Side-chain changes in a nanobody against a TfoX domain protein

An arginine near the end of a helix offers a binder two things at once: a charged tip to pair with and a long stem to lean against. One such residue marks the site considered here, on a TfoX N-terminal domain-containing protein from Actinomycetota, where a helix rich in charged side chains runs beside a beta strand.

The target sequence: MGYDVDLADRLRAQLSRSGEPFIERAMFGGLGFMLGGHMAVAASGAGGLLLRCAPDDTEARTEASGVERFEMRGRPMNGWLHVSREVVADDEALARWVAVGTSYAAGLPPKTGEA

The starting nanobody (VHH): QVQLQESGGGLVQPGGSLRLSCAASGFTFSKSFMSWVRQAPGEGREWVSDINPSGSREFYADSVKGRFTIARDNVKNTLYLLMDSLKSDDTAVYYCARLYREKPGNEYTVKFHWGQGTQVTVSS

The two are predicted to dock like this:
Amino acid sequence: MGYDVDLADRLRAQLSRSGEPFIERAMFGGLGFMLGGHMAVAASGAGGLLLRCAPDDTEARTEASGVERFEMRGRPMNGWLHVSREVVADDEALARWVAVGTSYAAGLPPKTGEA
Amino acid sequence: QVQLQESGGGLVQPGGSLRLSCAASGFTFSKSFMSWVRQAPGEGREWVSDINPSGSREFYADSVKGRFTIARDNVKNTLYLLMDSLKSDDTAVYYCARLYREKPGNEYTVKFHWGQGTQVTVSS
């Protein structure tokens, strides 16, 4: 199953803004974008945006229309959000949600073996 | 051998226009994301604009939206930045950059090749 190539291009453009290297990795049936060894955002294989956020912020952020907790193997995950394709079709909305994911991932300690 | 050569910079008055070019060689230009990035004296690098390989998607920093236009010519392997309504805050060295992927597989490191830069100075 493929991923939304247009969304992946838009995410790549967002991450390129820093001028710093990042990692692309196949995950969640789609394409994940890694910072310091942590996923920040992903183009979901099912469509829409996956992103990391502070676990304590998860419930509040799902109050936004088209935003829900990401479920992994039937388990809802604190700190992981899915934003619908319709919401992120707007470039400004995409940038705002991407900033949530990249800011959170950048605040985490780098994983061992990663620069 | 990857080469990115910027040109078209210079001195211009506020409100003026410039067209920057970046001649590219040593890679498949039509398959690369390309960027313009600038650096003012004493400042860090500031992203300006991106364009995807086909040119179907253009991205702009808020500071330049409506004034700058990124474009590419995949036949001539050239990236452009058309700058209108220039302001003193636009004074900087402008760099062309290529995004490339390293280590194929399920995981890629995305890195940048940088040009040498071209100076744009906006002054009365």

All structures and effects below were predicted by a model, and none was checked by experiment. Residues are numbered sequentially along each chain, with no antibody numbering scheme. At each step, a mutation was made in the best design so far, called the template, and compared with it.

Step 1 was R57K, in the binder's CDR2 loop. The arginine formed salt bridges with target D6 and D91 and lay against target R10, despite their like charges. Predicted binding was greatly reduced. The lysine variant could not be placed reliably, so its contacts were unknown, but the result suggested that positive charge alone was not enough here.

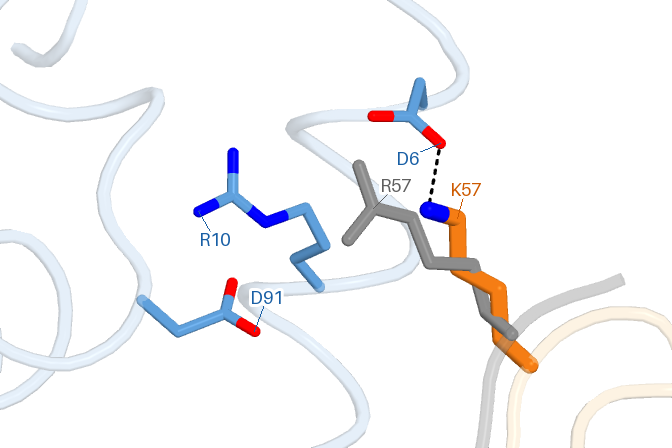
R57K with target D6, R10 and D91; in the close-ups, the old side chain is gray, the new one orange and the target residues blue. These views use one predicted model apiece and draw its polar contacts as dashes; the text follows the consensus of the predictions, so the two can differ.

Step 2, R101Q, changed a CDR3 arginine that paired with target E24 and sat near target R12. The mutation was predicted to diminish binding. No dependable structure of the complex emerged, although the neutral glutamine's inability to form a salt bridge was a plausible cause.

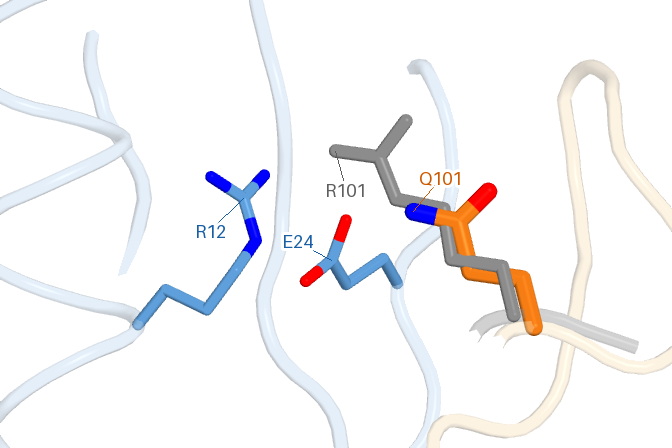
R101Q with target R12 and E24.

In step 3, F33H replaced a CDR1 phenylalanine that rested on D9, R12 and A13 of the target helix. Predicted binding improved greatly, and this variant became the template. Of those residues, histidine kept only A13, but the surrounding interface changed. Binder D50, previously hydrogen-bonded to target S16, gained a salt bridge to target R17, while binder F59 moved from target R10 and A13 to R17 and D91. The smaller, more polar ring may have suited the charged helix and let CDR2 settle more favorably.

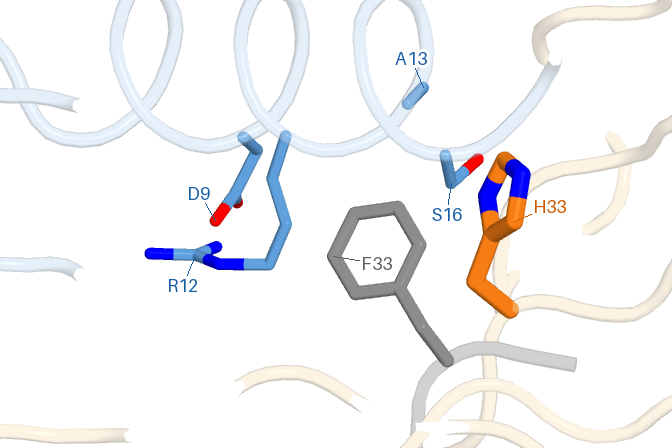
F33H beside target D9, R12, A13 and S16.

Step 4, D50E, lengthened the CDR2 acid that now paired with target R17. Predicted binding was reduced. Glutamate kept the salt bridge, lay against target A13 and R17 and hydrogen-bonded to S16. Elsewhere, however, binder L99 lost contact with target S16, and binder V110 with target R12. Making room for the longer side chain may have cost more in CDR3 than it gained locally.

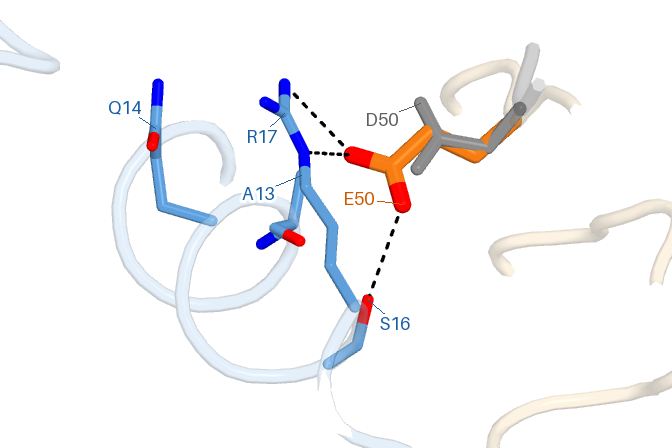
D50E among target A13, Q14, S16 and R17.

Step 5 exchanged the same aspartate, the partner of target R17, for methionine. D50M was predicted to diminish binding. Methionine touched target A13, binder H33 shifted from A13 to target D9 and R12, and binder F59 left target R17 and D91 for R10. This partly reversed the arrangement that came with F33H, suggesting that the salt bridge helped hold it together.

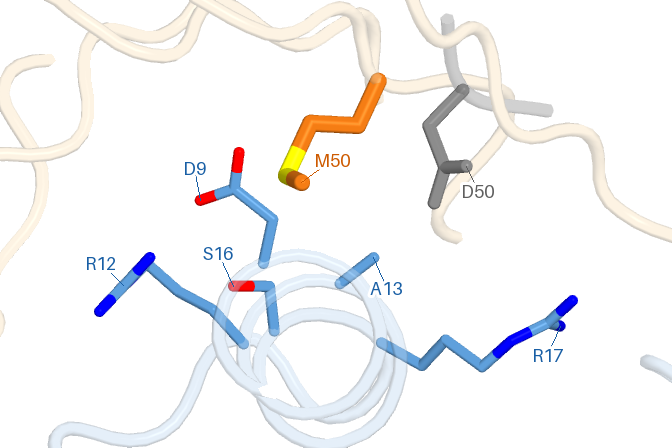
D50M with target D9, R12, A13, S16 and R17.

Step 6, R57Q, put a neutral amide in place of the arginine that bridged target D6 and D91. The result was reduced predicted binding. Glutamine made no lasting contact with the target, and binder F59 and V110 lost their contacts with target D91 and R12, respectively. A polar group without arginine's charge and reach apparently could not engage these acids.

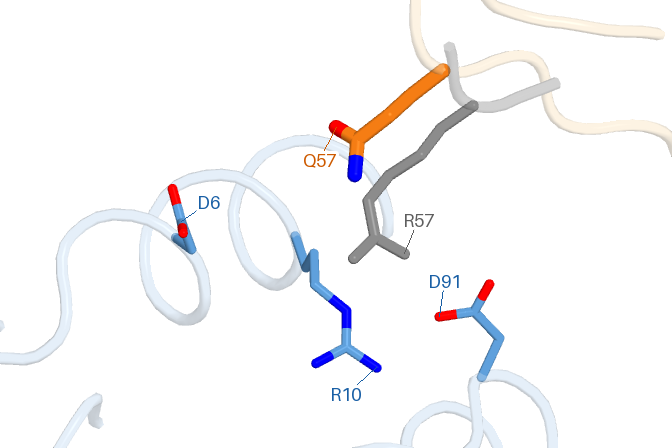
R57Q with target D6, R10 and D91.

In step 7, R101E reversed the charge of the residue that paired with target E24 and, in this template, also leaned on target R12. Predicted binding was sharply reduced, and the model found no reliable placement for the nanobody. An acid might have been expected to suit R12, but trading attraction to E24 for repulsion probably mattered more.

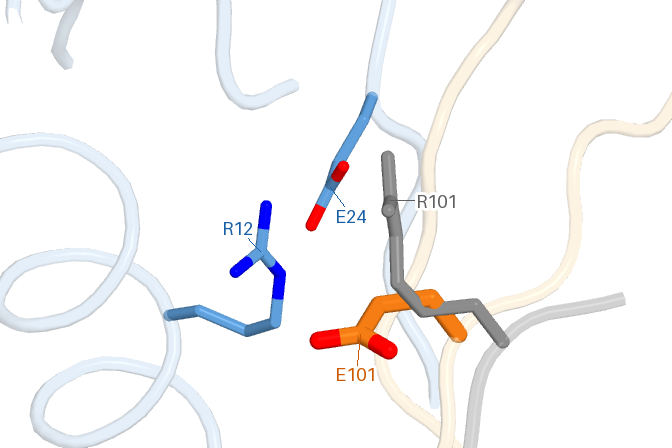
R101E laid onto the earlier design's pose, with target R12 and E24.

Step 8, R101K, kept a positive charge where arginine had met target E24 and R12. This mutation was predicted to diminish binding. Lysine preserved the salt bridge to E24 and remained near the charge of R12, but no longer rested against it. Arginine's flat guanidinium group can stack on another arginine, so lysine may have kept the repulsion while losing the contact that offset it.

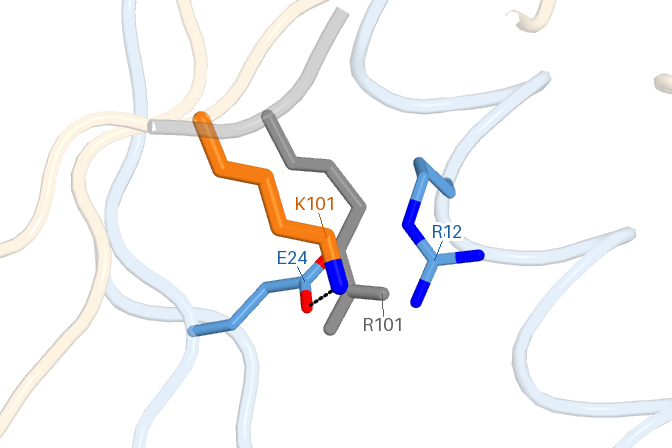
R101K beside target R12 and E24.

Step 9, R57V, placed a short, branched hydrophobic residue where arginine had reached target D6, R10 and D91. A large reduction in predicted binding followed. Valine found no stable partner, and although binder Y108 gained packing against target E24, binder V110 came away from target R12. Valine probably had neither the length nor the polarity for this charged patch.

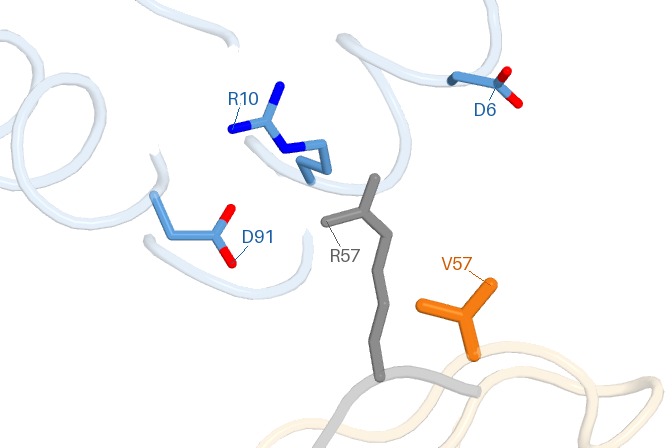
R57V with target D6, R10 and D91.

Step 10, E58I, changed a CDR2 glutamate that had no consistent contact with the target. Predicted binding improved, and the mutation joined F33H in the template. Isoleucine made no consistent contact either, so the interface contacts did not explain the gain. An effect within the nanobody was possible, since isoleucine favors an extended backbone.

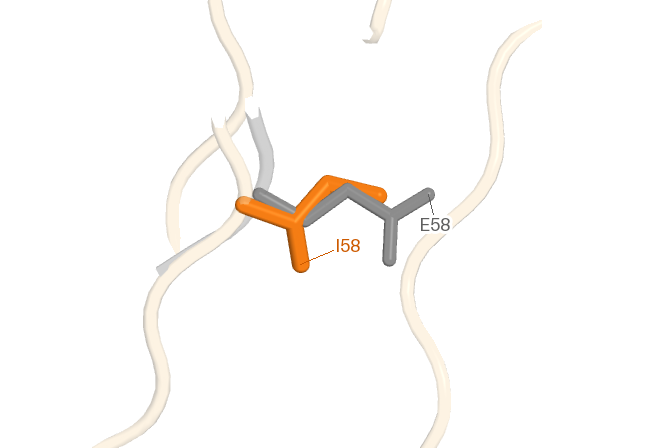
E58I, with no target residue near enough to be drawn.

In step 11, K111G removed a CDR3 side chain that only grazed target P21. Predicted binding was essentially unchanged, and the template kept its lysine. Glycine also just brushed P21, while binder F112 gained contact with target E20 and binder V110 lost it with target R12. The lysine side chain seemed to contribute little.

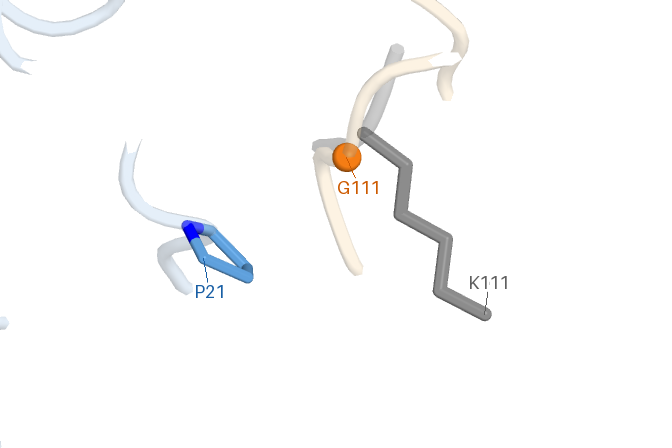
K111G near target P21.

Step 12 was V110Q. This CDR3 valine nestled against target R12, F22 and E24, and its backbone hydrogen-bonded to that of F22. Predicted binding was reduced. Glutamine retained the contacts with F22 and E24 and added a hydrogen bond to E24, but lost R12. Binder K111 settled against target P21, whereas binder R101, E107 and T109 lost packing against target R12, R25 and I23, respectively. A compact nonpolar residue probably let this stretch fit more closely than a longer polar one did.

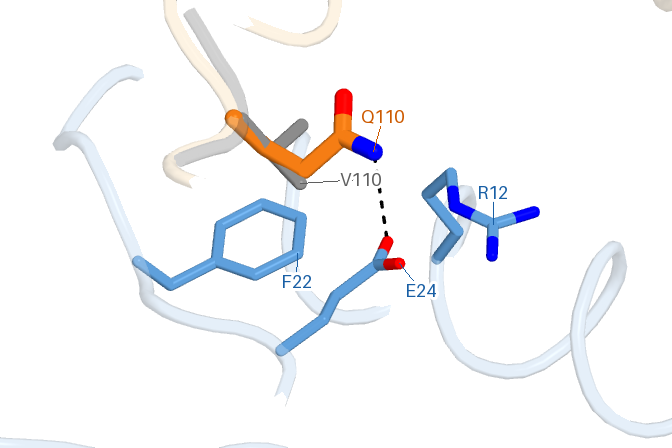
V110Q among target R12, F22 and E24.

Step 13 applied R101E to the F33H+E58I template, in which the arginine still touched target R12 and paired with E24. Once again, the charge reversal was predicted to diminish binding greatly. No trustworthy pose was obtained, but the repeated result supported the idea that an acid was poorly tolerated next to target E24.

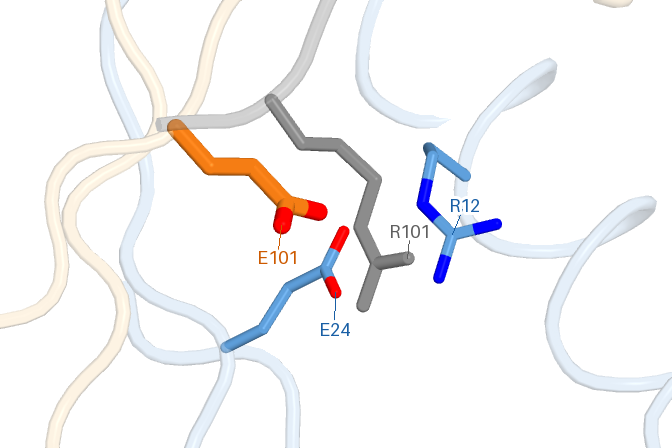
R101E with target R12 and E24.

Step 14, R57N, substituted a short amide for the arginine linking target D6 and D91. Predicted binding was strongly reduced. Asparagine only skimmed target D6 and D9, while binder L99 and V110 parted from target S16 and R12, respectively. Taken with the lysine, glutamine and valine variants, this suggested that the position needed arginine's combination of length, charge and a broad hydrogen-bonding tip.

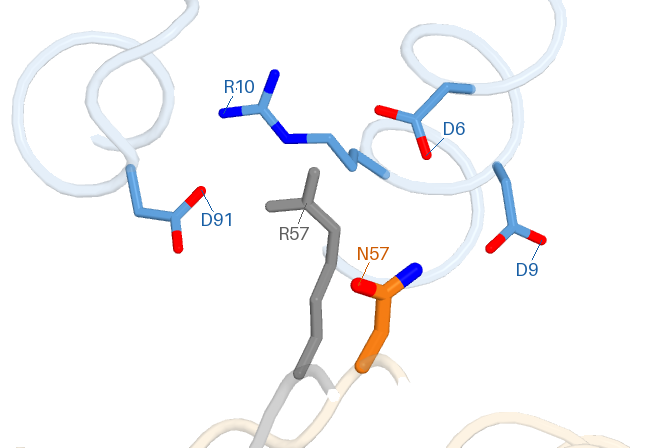
R57N with target D6, D9, R10 and D91.

In step 15, F59M replaced the CDR2 ring that lay against target R17 and D91. The change was predicted to diminish binding. Methionine reached the same residues, although binder L99 lost its contact with target S16. A rigid aromatic face may have made a better partner for R17 than a flexible chain, even with the same neighbors.

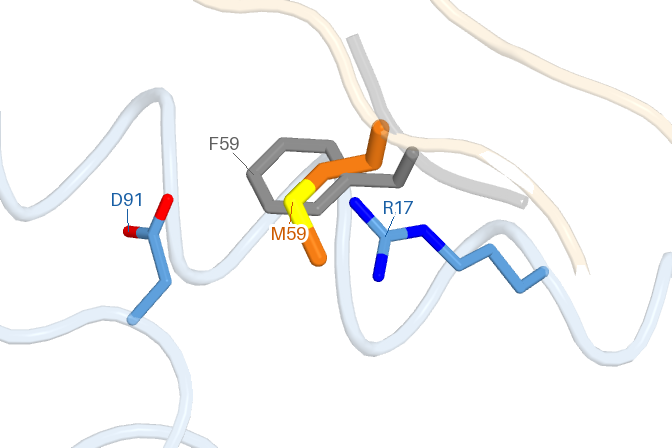
F59M beside target R17 and D91.

Step 16, D50L, put leucine in place of the aspartate paired with target R17. Predicted binding was greatly reduced. Leucine touched target A13, and the nanobody shifted on the helix. Binder R57 left target R10 and formed a salt bridge with D9, binder F59 picked up target D9 and R10, and binder H33 lost A13. Both leucine and methionine removed the charge at this position, but the branched leucine may have been harder to accommodate.

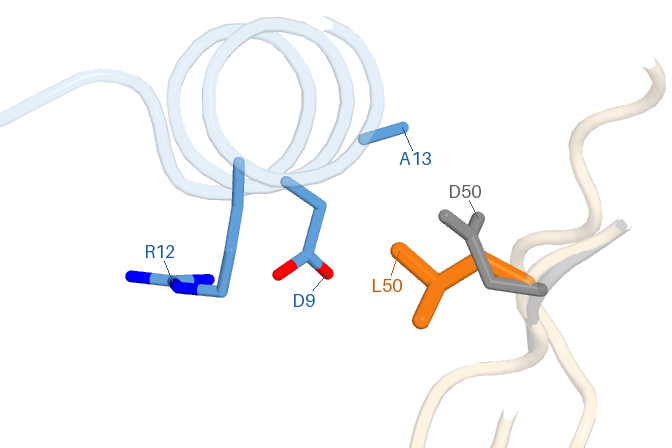
D50L, with the old binder laid onto the new pose and target D9, R12 and A13 drawn.

Step 17, E107Y, changed a CDR3 glutamate that rested on I23 and R25 of the target strand and formed a salt bridge with R25. The mutation was predicted to boost binding and was carried into the template. Tyrosine kept contact with both residues without the salt bridge, while binder T109 lost contact with target I23. The broad ring may have covered the isoleucine and arginine well enough to outweigh the lost charge pair.

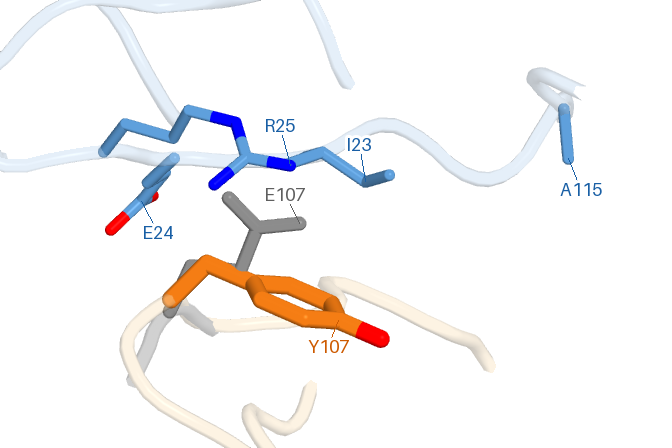
E107Y with target I23, E24, R25 and A115.

In step 18, F59W enlarged the ring that sat against target R17 and D91. Predicted binding was reduced. Tryptophan touched target A13 and R17 and hydrogen-bonded to D91, but binder R57 lost its salt bridge to that same aspartate. In CDR3, T109 regained target I23 and V110 lost target R12. The larger ring probably made its hydrogen bond at the expense of a more valuable interaction.

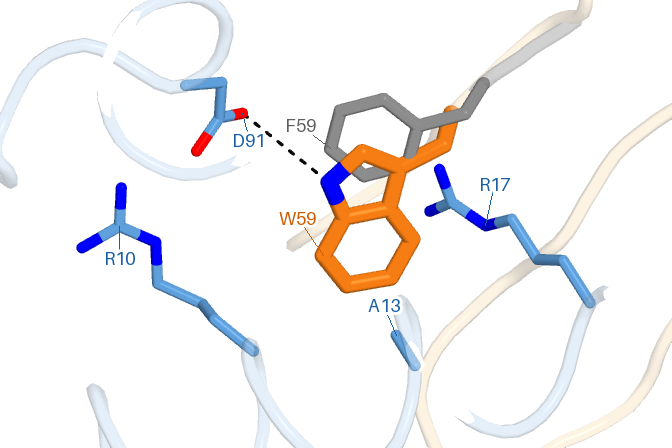
F59W among target R10, A13, R17 and D91.

Step 19, L99Y, replaced a CDR3 leucine lying on target R12 and S16. Predicted binding stayed about the same, so the template was kept. Tyrosine held those contacts and extended to target A13, and binder F112 gained target E20. The position apparently had room for a ring, though the extra contacts brought no clear benefit.

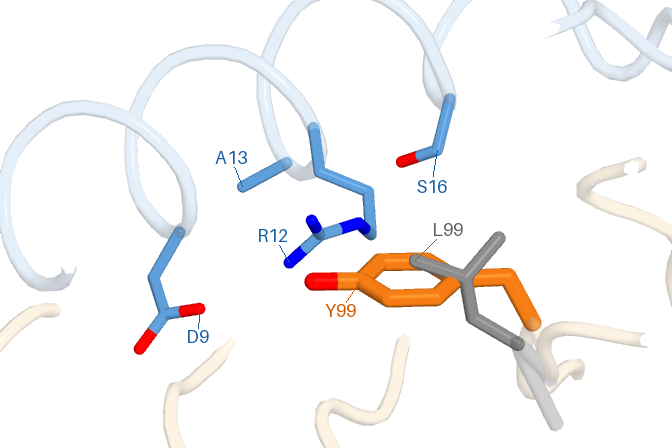
L99Y with target D9, R12, A13 and S16.

The best design of the series carried F33H+E58I+E107Y. Its predicted binding was greatly improved over that of the starting nanobody, and its interface was modelled with confidence.

Its sequence: QVQLQESGGGLVQPGGSLRLSCAASGFTFSKSHMSWVRQAPGEGREWVSDINPSGSRIFYADSVKGRFTIARDNVKNTLYLLMDSLKSDDTAVYYCARLYREKPGNYYTVKFHWGQGTQVTVSS

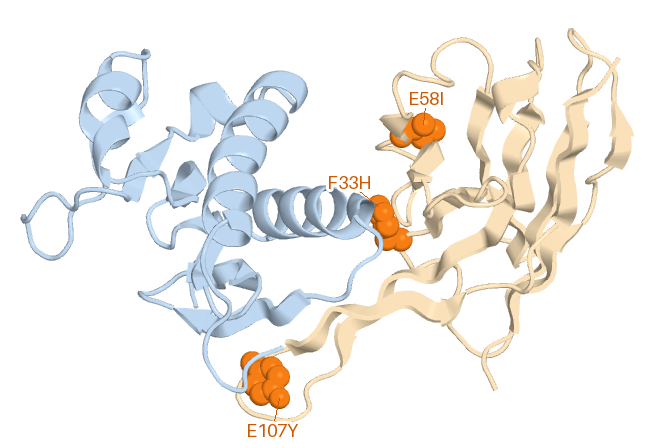
The whole final complex, with the target in pale blue, the binder in pale orange and the side chains of F33H+E58I+E107Y as orange spheres.

For this target, the predictions favored a binder that engaged the helix and the strand together, with closely fitted charge pairs. Binder R57 bridged target D6 and D91, binder D50 paired with target R17, and binder R101 paired with target E24 while leaning on R12. Every replacement tried at these positions reduced predicted binding, including those that kept the charge. Along the helix, the preferred rings were histidine at binder position 33, over target A13, and phenylalanine at position 59, against target R17 and D91. Binder W47 also touched R17 but was never varied.

Along the strand, the modelled backbones of binder Y108 and V110 hydrogen-bonded to target E24 and F22. Here the predictions favored a compact valine at binder position 110 and a tyrosine at 107 to cover target I23 and R25. Isoleucine was preferred to glutamate at binder position 58 without an evident contact, while positions 99 and 111 tolerated the changes tried. By the same predictions, the things to avoid in the binder were an acid at 101, a shorter side chain at 57, a hydrophobic residue at 50, and larger side chains that gained a hydrogen bond while disturbing the contacts around them.